Client: My target is acireductone dioxygenase: MVWAWYMDDSCEDQRKPHRLQPEQPVTLEQLRALGVHSYTLDADNYETDPALAKIRKENNYTWMDIINIHKDTLPNYEEKLKIFYEEHLHLDDEIRYILEGSGYFDVRGKDERWIRISMQKGDLITLPAGIYHRFTLDENEQDVPELLPVLSGSAVHCSAFG

My starting nanobody is: DVQLVESGGGLVQAGGSLRLSCAASGFTFRHTSMYWGRQAPGKGREWVSGISLDGEGAAYASSVKGRFTISRDNAKNTLYLQMNNLKPEDTALYYCVKPAFGLLGPLPVLRDDDYWGQGTQVTVSS

Predicted starting complex, target first:
């Protein structure tokens, strides 16, 4: 299950929690109000999981990819970590799904504050088209987080990336 | 080590068809999205088509949409490109491409650090 909070303004290591003091948690209801929906699925059986297949079919998420973020296997690892953490948006709805490890997905709230979403194995979020977001590893799973970026529709909707 | 071996190119008249194949090894093919790219004489590399790891999603450059069909056989570790209604402007060296990273689905961008095969020549005569 995902956990979320408003981020502090610290310039410290992006992999730190960046919780405010006192902490300002963000509820699943507040995430839903932004169009961010969360699910907990069986990551070990993702290839045949009927729950994942249903989410993909109902939202027309036809593209699926797996990324292994590991320093030994990802070329230009440090440069790519910086790219993941740059603020960006997409013209299509997206899915993020943790198959192994953990990490943080940050989204802009309605007041332009960063909300940090802590995700673990089995956690899936949907990101609505046009929401600003970014990704970073956390301090716990620095070697093997897997992401399943699923985009809606045809690659024509993803052409805004080029 | 990643190896990509293209085949199926040749000389064909305009309006004709060819089917390209790419034998892949050295990585888990069924977990990897794949692209076709091409390079015409005196021009830069052009992204042609991409397919999701399970074959459920496919994307095409506007210049080939409706004429080319990308497919894959994960049991045979093989990527395909069916090219119909070929035109002289389709003349190029065609490459099988494994993206080095796929952050956000099918990016219609070819990168220098992607993995590329040797290519197979397609020549379309008018």
């Amino acid at each position: 299950m995902v956990w979320a909070w408003y981020m502090d303004d610290s310039c410290e290591d992006q992999r730190k929690p960046h919780r405010l003091q006192p902490e300002q948690p963000v509820t699943l209801e507040q995430l839903r109000a932004l169009g961010v929906h969360s699910y907990t699925l069986d990551a070990d059986n993702y290839e045949t999981d009927p729950a994942l297949a249903k989410i993909r079919k109902e939202n027309n998420y036809t593209w699926m990819d797996i990324i292994n973020i590991h320093k030994d296997t990802l070329p230009n690892y440090e440069e790519k970590l910086k790219i993941f953490y740059e603020e960006h948006l997409h013209l299509d709805d997206e899915i993020r799904y943790i198959l192994e490890g953990s990490g943080y997905f940050d989204v802009r709230g309605k007041d332009e504050r960063w909300i940090r979403i802590s995700m673990q194995k089995g956690d899936l979020i949907t990101l609505p088209a046009g929401i600003y977001h970014r990704f970073t590893l956390d301090e716990n799973e620095q070697d093997v987080p897997e992401l399943l970026p699923v985009l809606s529709g045809s690659a024509v909707h993803c052409s805004a990336f080029g | 080590d990643v190896q990509l071996v293209e085949s199926g190119g040749g000389l064909v008249q305009a309006g004709g068809s060819l089917r390209l194949s790419c034998a892949a090894s050295g990585f888990t093919f069924r977990h990897t999205s794949m692209y076709w790219g091409r390079q015409a004489p005196g021009k830069g590399r052009e992204w042609v088509s991409g397919i999701s790891l399970d074959g459920e999603g496919a994307a095409y450059a506007s210049s080939v949409k409706g004429r080319f069909t990308i497919s894959r056989d994960n049991a045979k570790n093989t990527l395909y490109l069916q090219m119909n209604n070929l035109k002289p402007e389709d003349t190029a060296l065609y490459y099988c491409v494994k993206p080095a990273f796929g952050l956000l689905g099918p990016l219609p961008v070819l990168r220098d650090d992607d993995y590329w095969g040797q290519g197979t020549q397609v020549t379309v005569s008018s």

Where is the site?

Consultant: It includes target loop residues T62 to I67 and T73 to N76, a helix bearing E79, K80, I83 and F84, and loops around H90 and V156. Numbering runs sequentially along each chain, without an antibody scheme. Every structure and outcome here is computed, not measured.

Client: Trial 1 changes binder CDR3: L to G at position 104 and P to T at 106. The start has no reliable pose, so their contacts are unknown. Does this favour or disfavour binding?

Consultant: It disfavours predicted binding. The variant has no reliable pose either, so contacts cannot explain why. The start remains the template, meaning the best design so far.

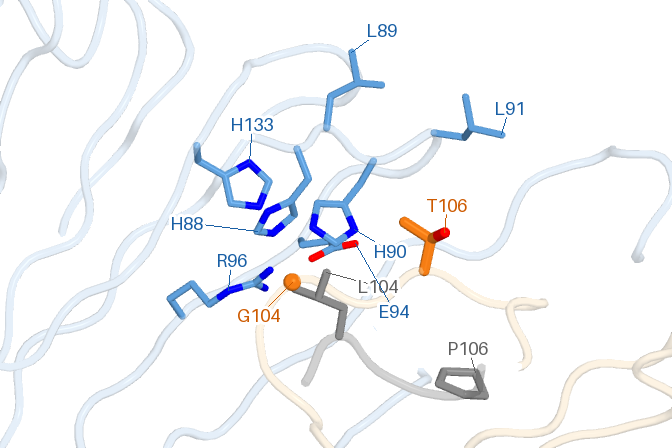
Binder substitutions L104G and P106T near target H88, H90 and E94, with old side chains gray, new ones orange and target residues blue. Only one of the repeated predictions is pictured each time, with dashes for its possible hydrogen bonds; the text goes by what most predictions agree on, which may be fewer bonds.

Client: Trial 2 is G to N at position 50 in CDR2 and P to S at 106. Before I order it, does it hurt binding?

Consultant: Yes, predicted binding suffers. There is still no dependable pose to interpret, and the template stays.

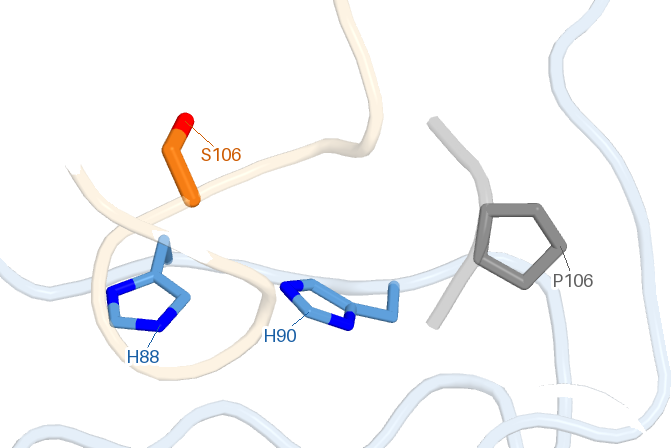
Binder P106S near target H88 and H90, with the old binder overlaid on the new pose.

Client: Trial 3 is H to R at position 31 in CDR1 and G to P at 102 in CDR3. Is affinity enhanced over the template?

Consultant: Yes, predicted affinity is greatly enhanced, and a credible pose appears. Binder R31 hydrogen-bonds to target Y46, rests against I66 and forms a salt bridge with E146. Binder P102 sits against target D65 and I67. Arginine's reach and proline's stiffening of the loop may both help, but their effects are not separated. Both enter the template.

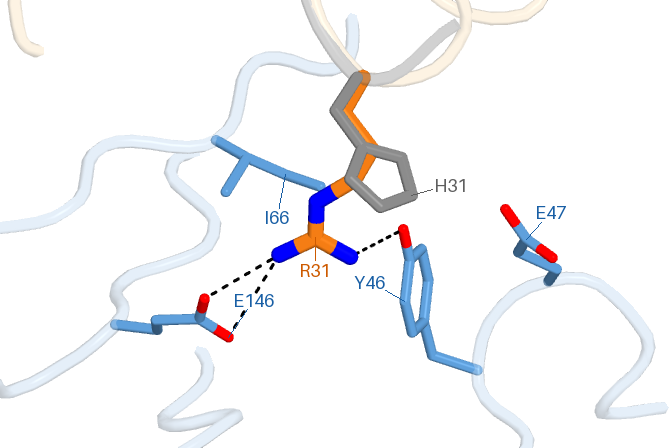
Binder H31R with target Y46, E47, I66 and E146.

Client: Trial 4 is E to I at position 56 in CDR2 and P to G at 106. Binder E56 grazes target R56 and T62, while P106 lies against target W63 and A155. This would impair recognition. True?

Consultant: Not true; predicted recognition improves. The pose shifts: I56 packs against target T62, G106 brushes target H90, and binder S33 gains contact with target W63. Isoleucine may suit threonine's methyl group, while glycine may let the loop resettle. Both carry forward.

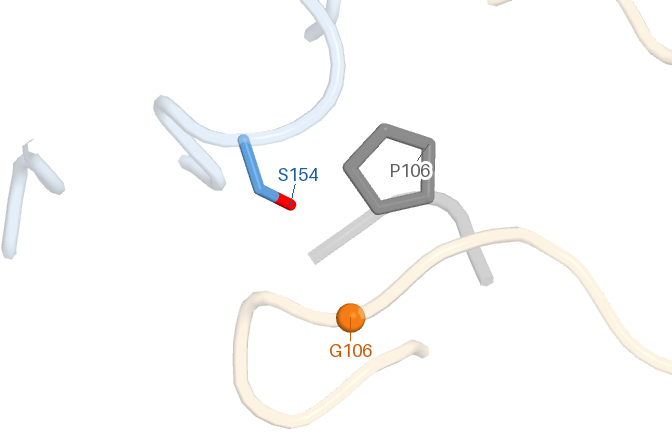
Binder P106G near target S154, with the old binder overlaid on the new pose.

Client: Trial 5 is S to G at position 33 in CDR1 and Y to A at 115 in CDR3. S33 touches target W63 and hydrogen-bonds to D65; Y115 skims target P75. Is binding favoured or disfavoured?

Consultant: Disfavoured, in the prediction. G33 hardly reaches target D65, and A115 has no lasting contact. In a shifted pose, binder P108 meets target F161 but binder S52 leaves target M64. Losing serine's hydroxyl plausibly contributes. The template stays.

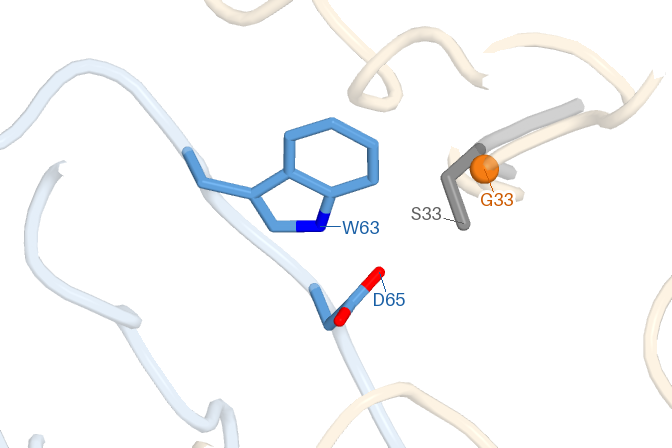
Binder S33G with target W63 and D65.

Client: Trial 6 changes CDR2: D to T at position 54 and A to W at 59. D54 forms a salt bridge with target R56, and A59 just reaches target W63. Would ordering this cost me binding?

Consultant: Yes, predicted binding suffers badly, and no reliable pose remains. Threonine cannot supply the charge pair, and tryptophan may be too bulky; either could be responsible. Neither is kept.

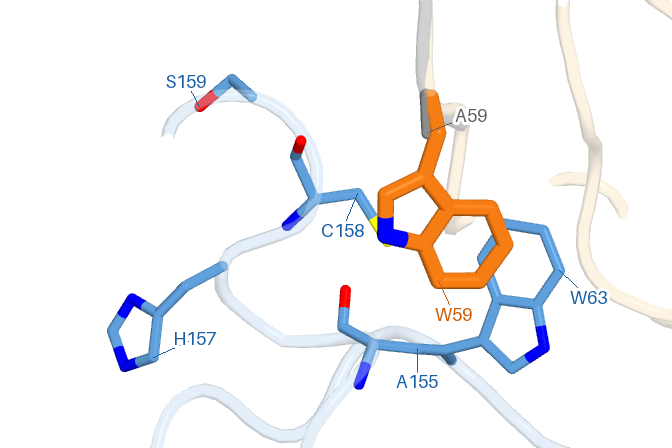
Binder A59W overlaid on the earlier pose, near target W63, A155 and H157.

Client: Trial 7 is R to Y at position 30 in CDR1 and F to E at 101 in CDR3. R30 pairs with target E47; F101 nestles among target I67, L74, K80 and F84. Does affinity rise?

Consultant: No, predicted affinity is diminished. Y30 touches target E47 without the salt bridge, and E101 pairs with target K80. The pose shifts, giving binder L103 and L104 new contacts, but L104 loses its backbone bond to target H90, and binder D113 its links to target N76 and K80. One new charge pair probably cannot repay these losses and the missing aromatic packing. The template stays.

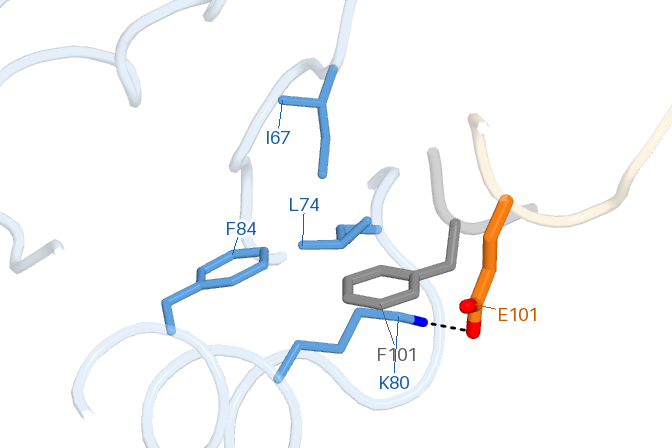
Binder F101E with target I67, L74, K80 and F84.

Client: Trial 8 is D to K at position 54 and L to W at 107 in CDR3. D54 pairs with target R56, and L107 leans on target F161. Recognition would be impaired. True?

Consultant: True, predicted recognition is severely impaired, with no trustworthy pose. Lysine probably repels target R56, and tryptophan may crowd its neighbours. Both trials removing D54 fare very poorly, though both also add a tryptophan. Neither substitution stays.

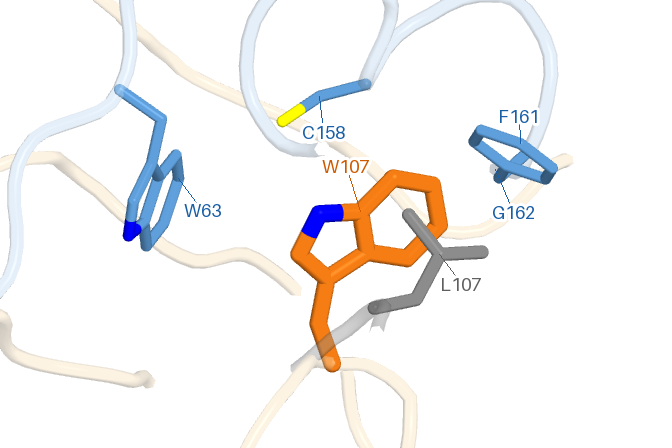
Binder L107W overlaid on the earlier pose, near target W63, C158 and F161.

Client: Trial 9 is G to W at position 50 and L to M at 103 in CDR3. G50 grazes target W63; L103 has no consistent contact. Does this favour binding?

Consultant: It strongly disfavours predicted binding, and the pose becomes uncertain. Position 50 may lack room for a larger side chain, which would fit the asparagine trial, though neither isolates it. The template stays.

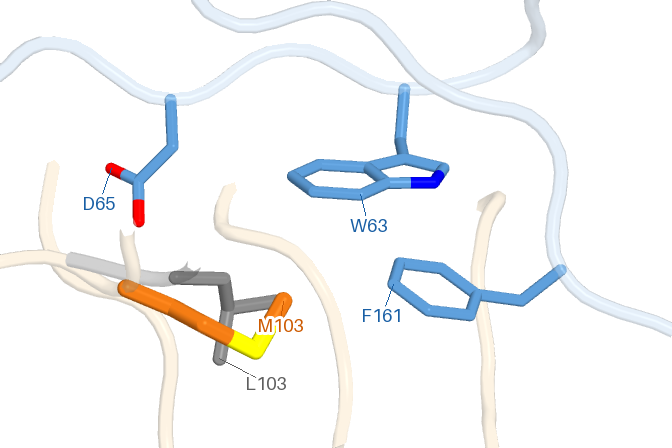
Binder L103M with target W63, D65 and F161.

Client: Trial 10 is T to S at position 32 in CDR1 and A to S at 100 in CDR3. T32 has no stable contact; A100 lightly touches target L74, P75 and K80. Before it goes on the order sheet, does it hurt?

Consultant: No, it actually helps predicted binding. S100 rests on target P75 and hydrogen-bonds to K80, while S32 still has no lasting contact. Binder F101 gains target I83, and binder R111 forms a salt bridge with target E79, though close to the like-charged K80. The new hydroxyl at 100 seems the likelier cause, but both substitutions enter the template together.

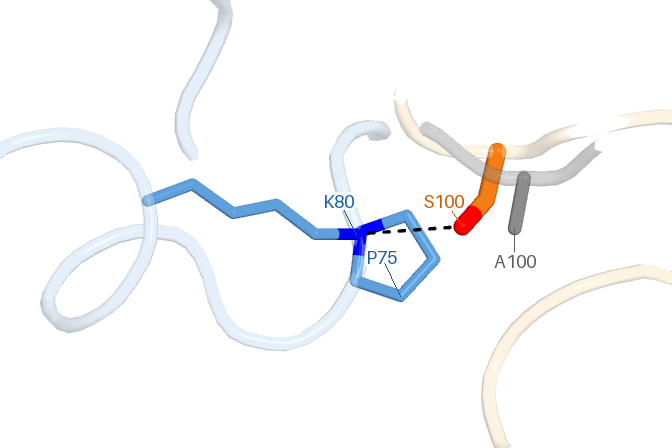
Binder A100S with target P75 and K80.

Client: Trial 11 changes CDR3: L to P at position 104 and L to V at 110. L104 packs against target F84; L110 has no regular partner. Is affinity enhanced?

Consultant: No, modelled affinity is diminished. P104 meets target G162 instead, and V110 stays unengaged. As the pose shifts, binder D54 gains target M64, but binder F101, R111 and D113 lose target I83, E79 and P75, respectively. Proline may bend the loop away from the helix. Neither is kept.

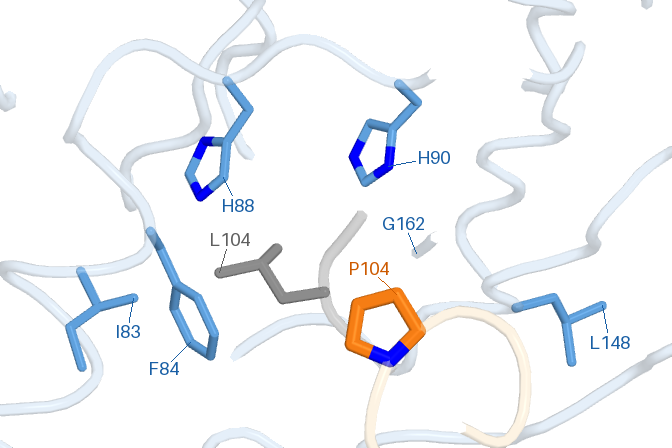
Binder L104P with target I83, F84, H90 and G162.

Client: Trial 12 is L to F at position 103 and D to W at 113 in CDR3. L103 now skims target D65 and V150. D113 touches target P75, hydrogen-bonds to N76 and pairs with K80. This would impair recognition. True?

Consultant: True, as predicted. F103 contacts target I67, and W113 lies across target N76, E79 and K80. The pose moves, separating binder L104 from target F84 and binder R111 from target E79 and K80. Added bulk seems a poor exchange for aspartate's polar bonds. The template stays.

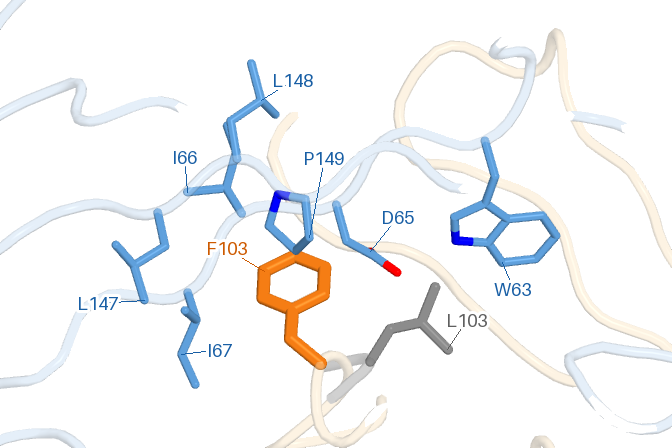
Binder L103F with target W63, D65 and I67.

Client: Trial 13 changes CDR2: L to K at position 53 and I to Q at 56. L53 lies along target M64, D65 and I66, sharing a backbone hydrogen bond with M64; I56 touches target T62. Favourable or unfavourable?

Consultant: Strongly unfavourable for predicted binding, leaving no convincing pose. These spots probably prefer nonpolar side chains, since burying lysine or glutamine strips away their water. Neither carries forward.

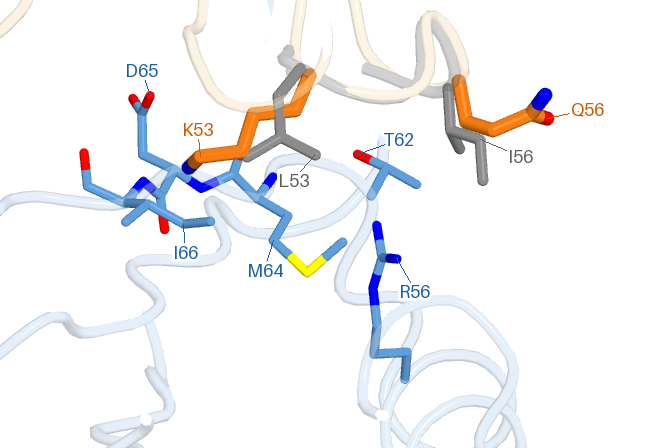
Binder L53K and I56Q overlaid on the earlier pose, near target T62, M64 and I66.

Client: Trial 14 is P to R at position 102 and L to I at 104. P102 sits against target D65 and I67, and L104 against target F84. If I order it, does binding suffer?

Consultant: Yes, it is expected to. R102 contacts target W63 and forms a salt bridge with D65, while I104 only brushes target H90, E94 and V150. Losing proline's rigidity or the packing against target I67 and F84 may outweigh that bridge. The template stays.

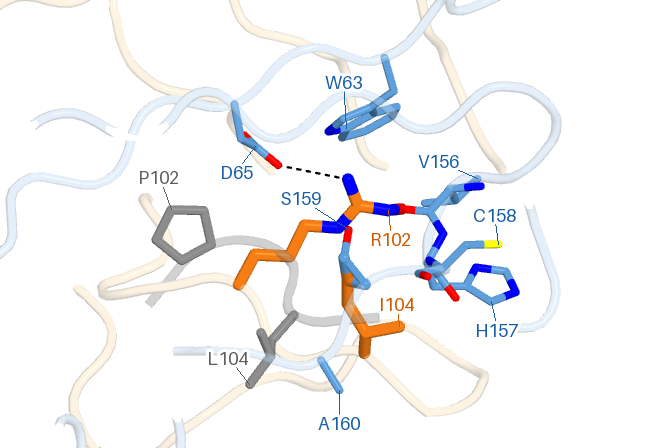
Binder P102R and L104I near target W63, D65 and V156, with the old binder overlaid on the new pose.

Client: Trial 15 changes CDR3: S to D at position 100 and R to Y at 111. S100 touches target P75 and hydrogen-bonds to K80; R111 pairs with target E79, near K80. Is affinity higher than the template's?

Consultant: No, computed affinity is lower. D100 only grazes target I67 and L74, without pairing with K80, and Y111 finds no steady partner. Losing the polar bonds apparently outweighs relieving the repulsion. Neither is kept.

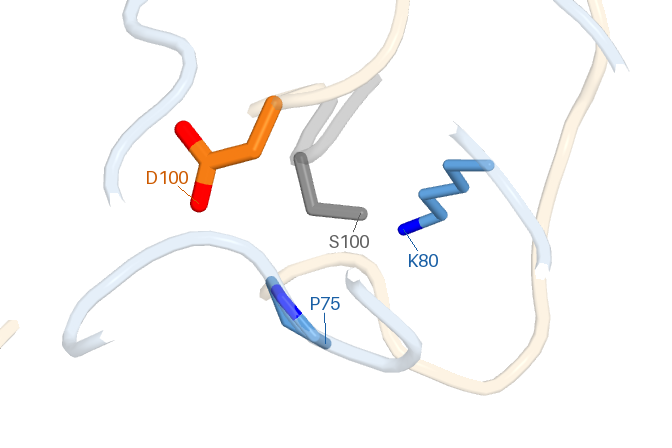
Binder S100D with target P75 and K80.

Client: Trial 16 is L to I at position 53 and I to V at 56. L53 lies along target M64 to I66, and I56 against target T62. Recognition would be impaired. True?

Consultant: Not true; predicted recognition stays about steady. I53 and V56 keep the same contacts, including the backbone bond to target M64, suggesting that nonpolar character matters more here than exact shape. The template is unchanged.

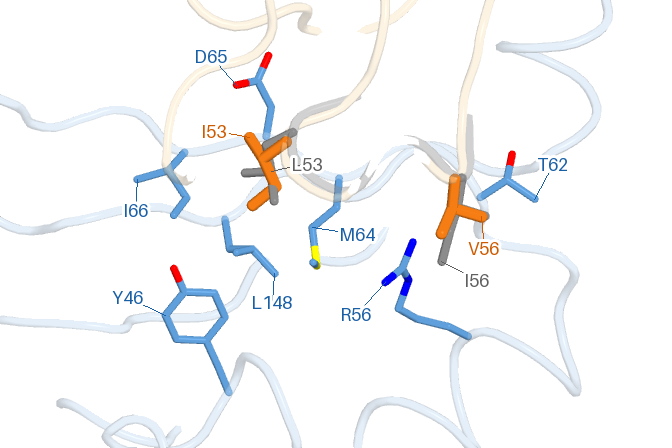
Binder L53I and I56V with target T62, M64, D65 and I66.

Client: Which design is best overall?

Consultant: The trial 10 design, carrying R31, S32, I56, S100, P102 and G106. Its predicted binding is far better than the start's, with moderate confidence in the interface: DVQLVESGGGLVQAGGSLRLSCAASGFTFRRSSMYWGRQAPGKGREWVSGISLDGIGAAYASSVKGRFTISRDNAKNTLYLQMNNLKPEDTALYYCVKPSFPLLGGLPVLRDDDYWGQGTQVTVSS

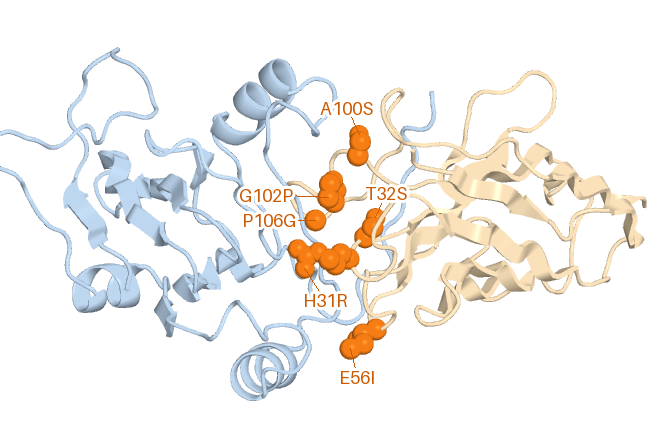
The whole final complex, with the target pale blue, the binder pale orange and side chains differing from the start as orange spheres.

Client: What does this target want from a binder?

Consultant: The predictions favour nonpolar packing bordered by polar bonds, although paired substitutions leave individual roles inferred. In CDR2, they favour aliphatic residues at 53 and 56 along target T62 to I66. In CDR3, they favour aromatic F101 and aliphatic L104 against target F84, with rigid P102 against target D65 and I67.

Around these, binder R30, D54, R111 and D113 complement the charges of target E47, R56, E79 and K80, respectively. Binder R31, S33 and S100 hydrogen-bond to target Y46, D65 and K80.

The predictions argue against tryptophan at binder positions 50, 59, 107 and 113, polar replacements at 53 and 56, and giving up packing at 101 or 102 for a new salt bridge.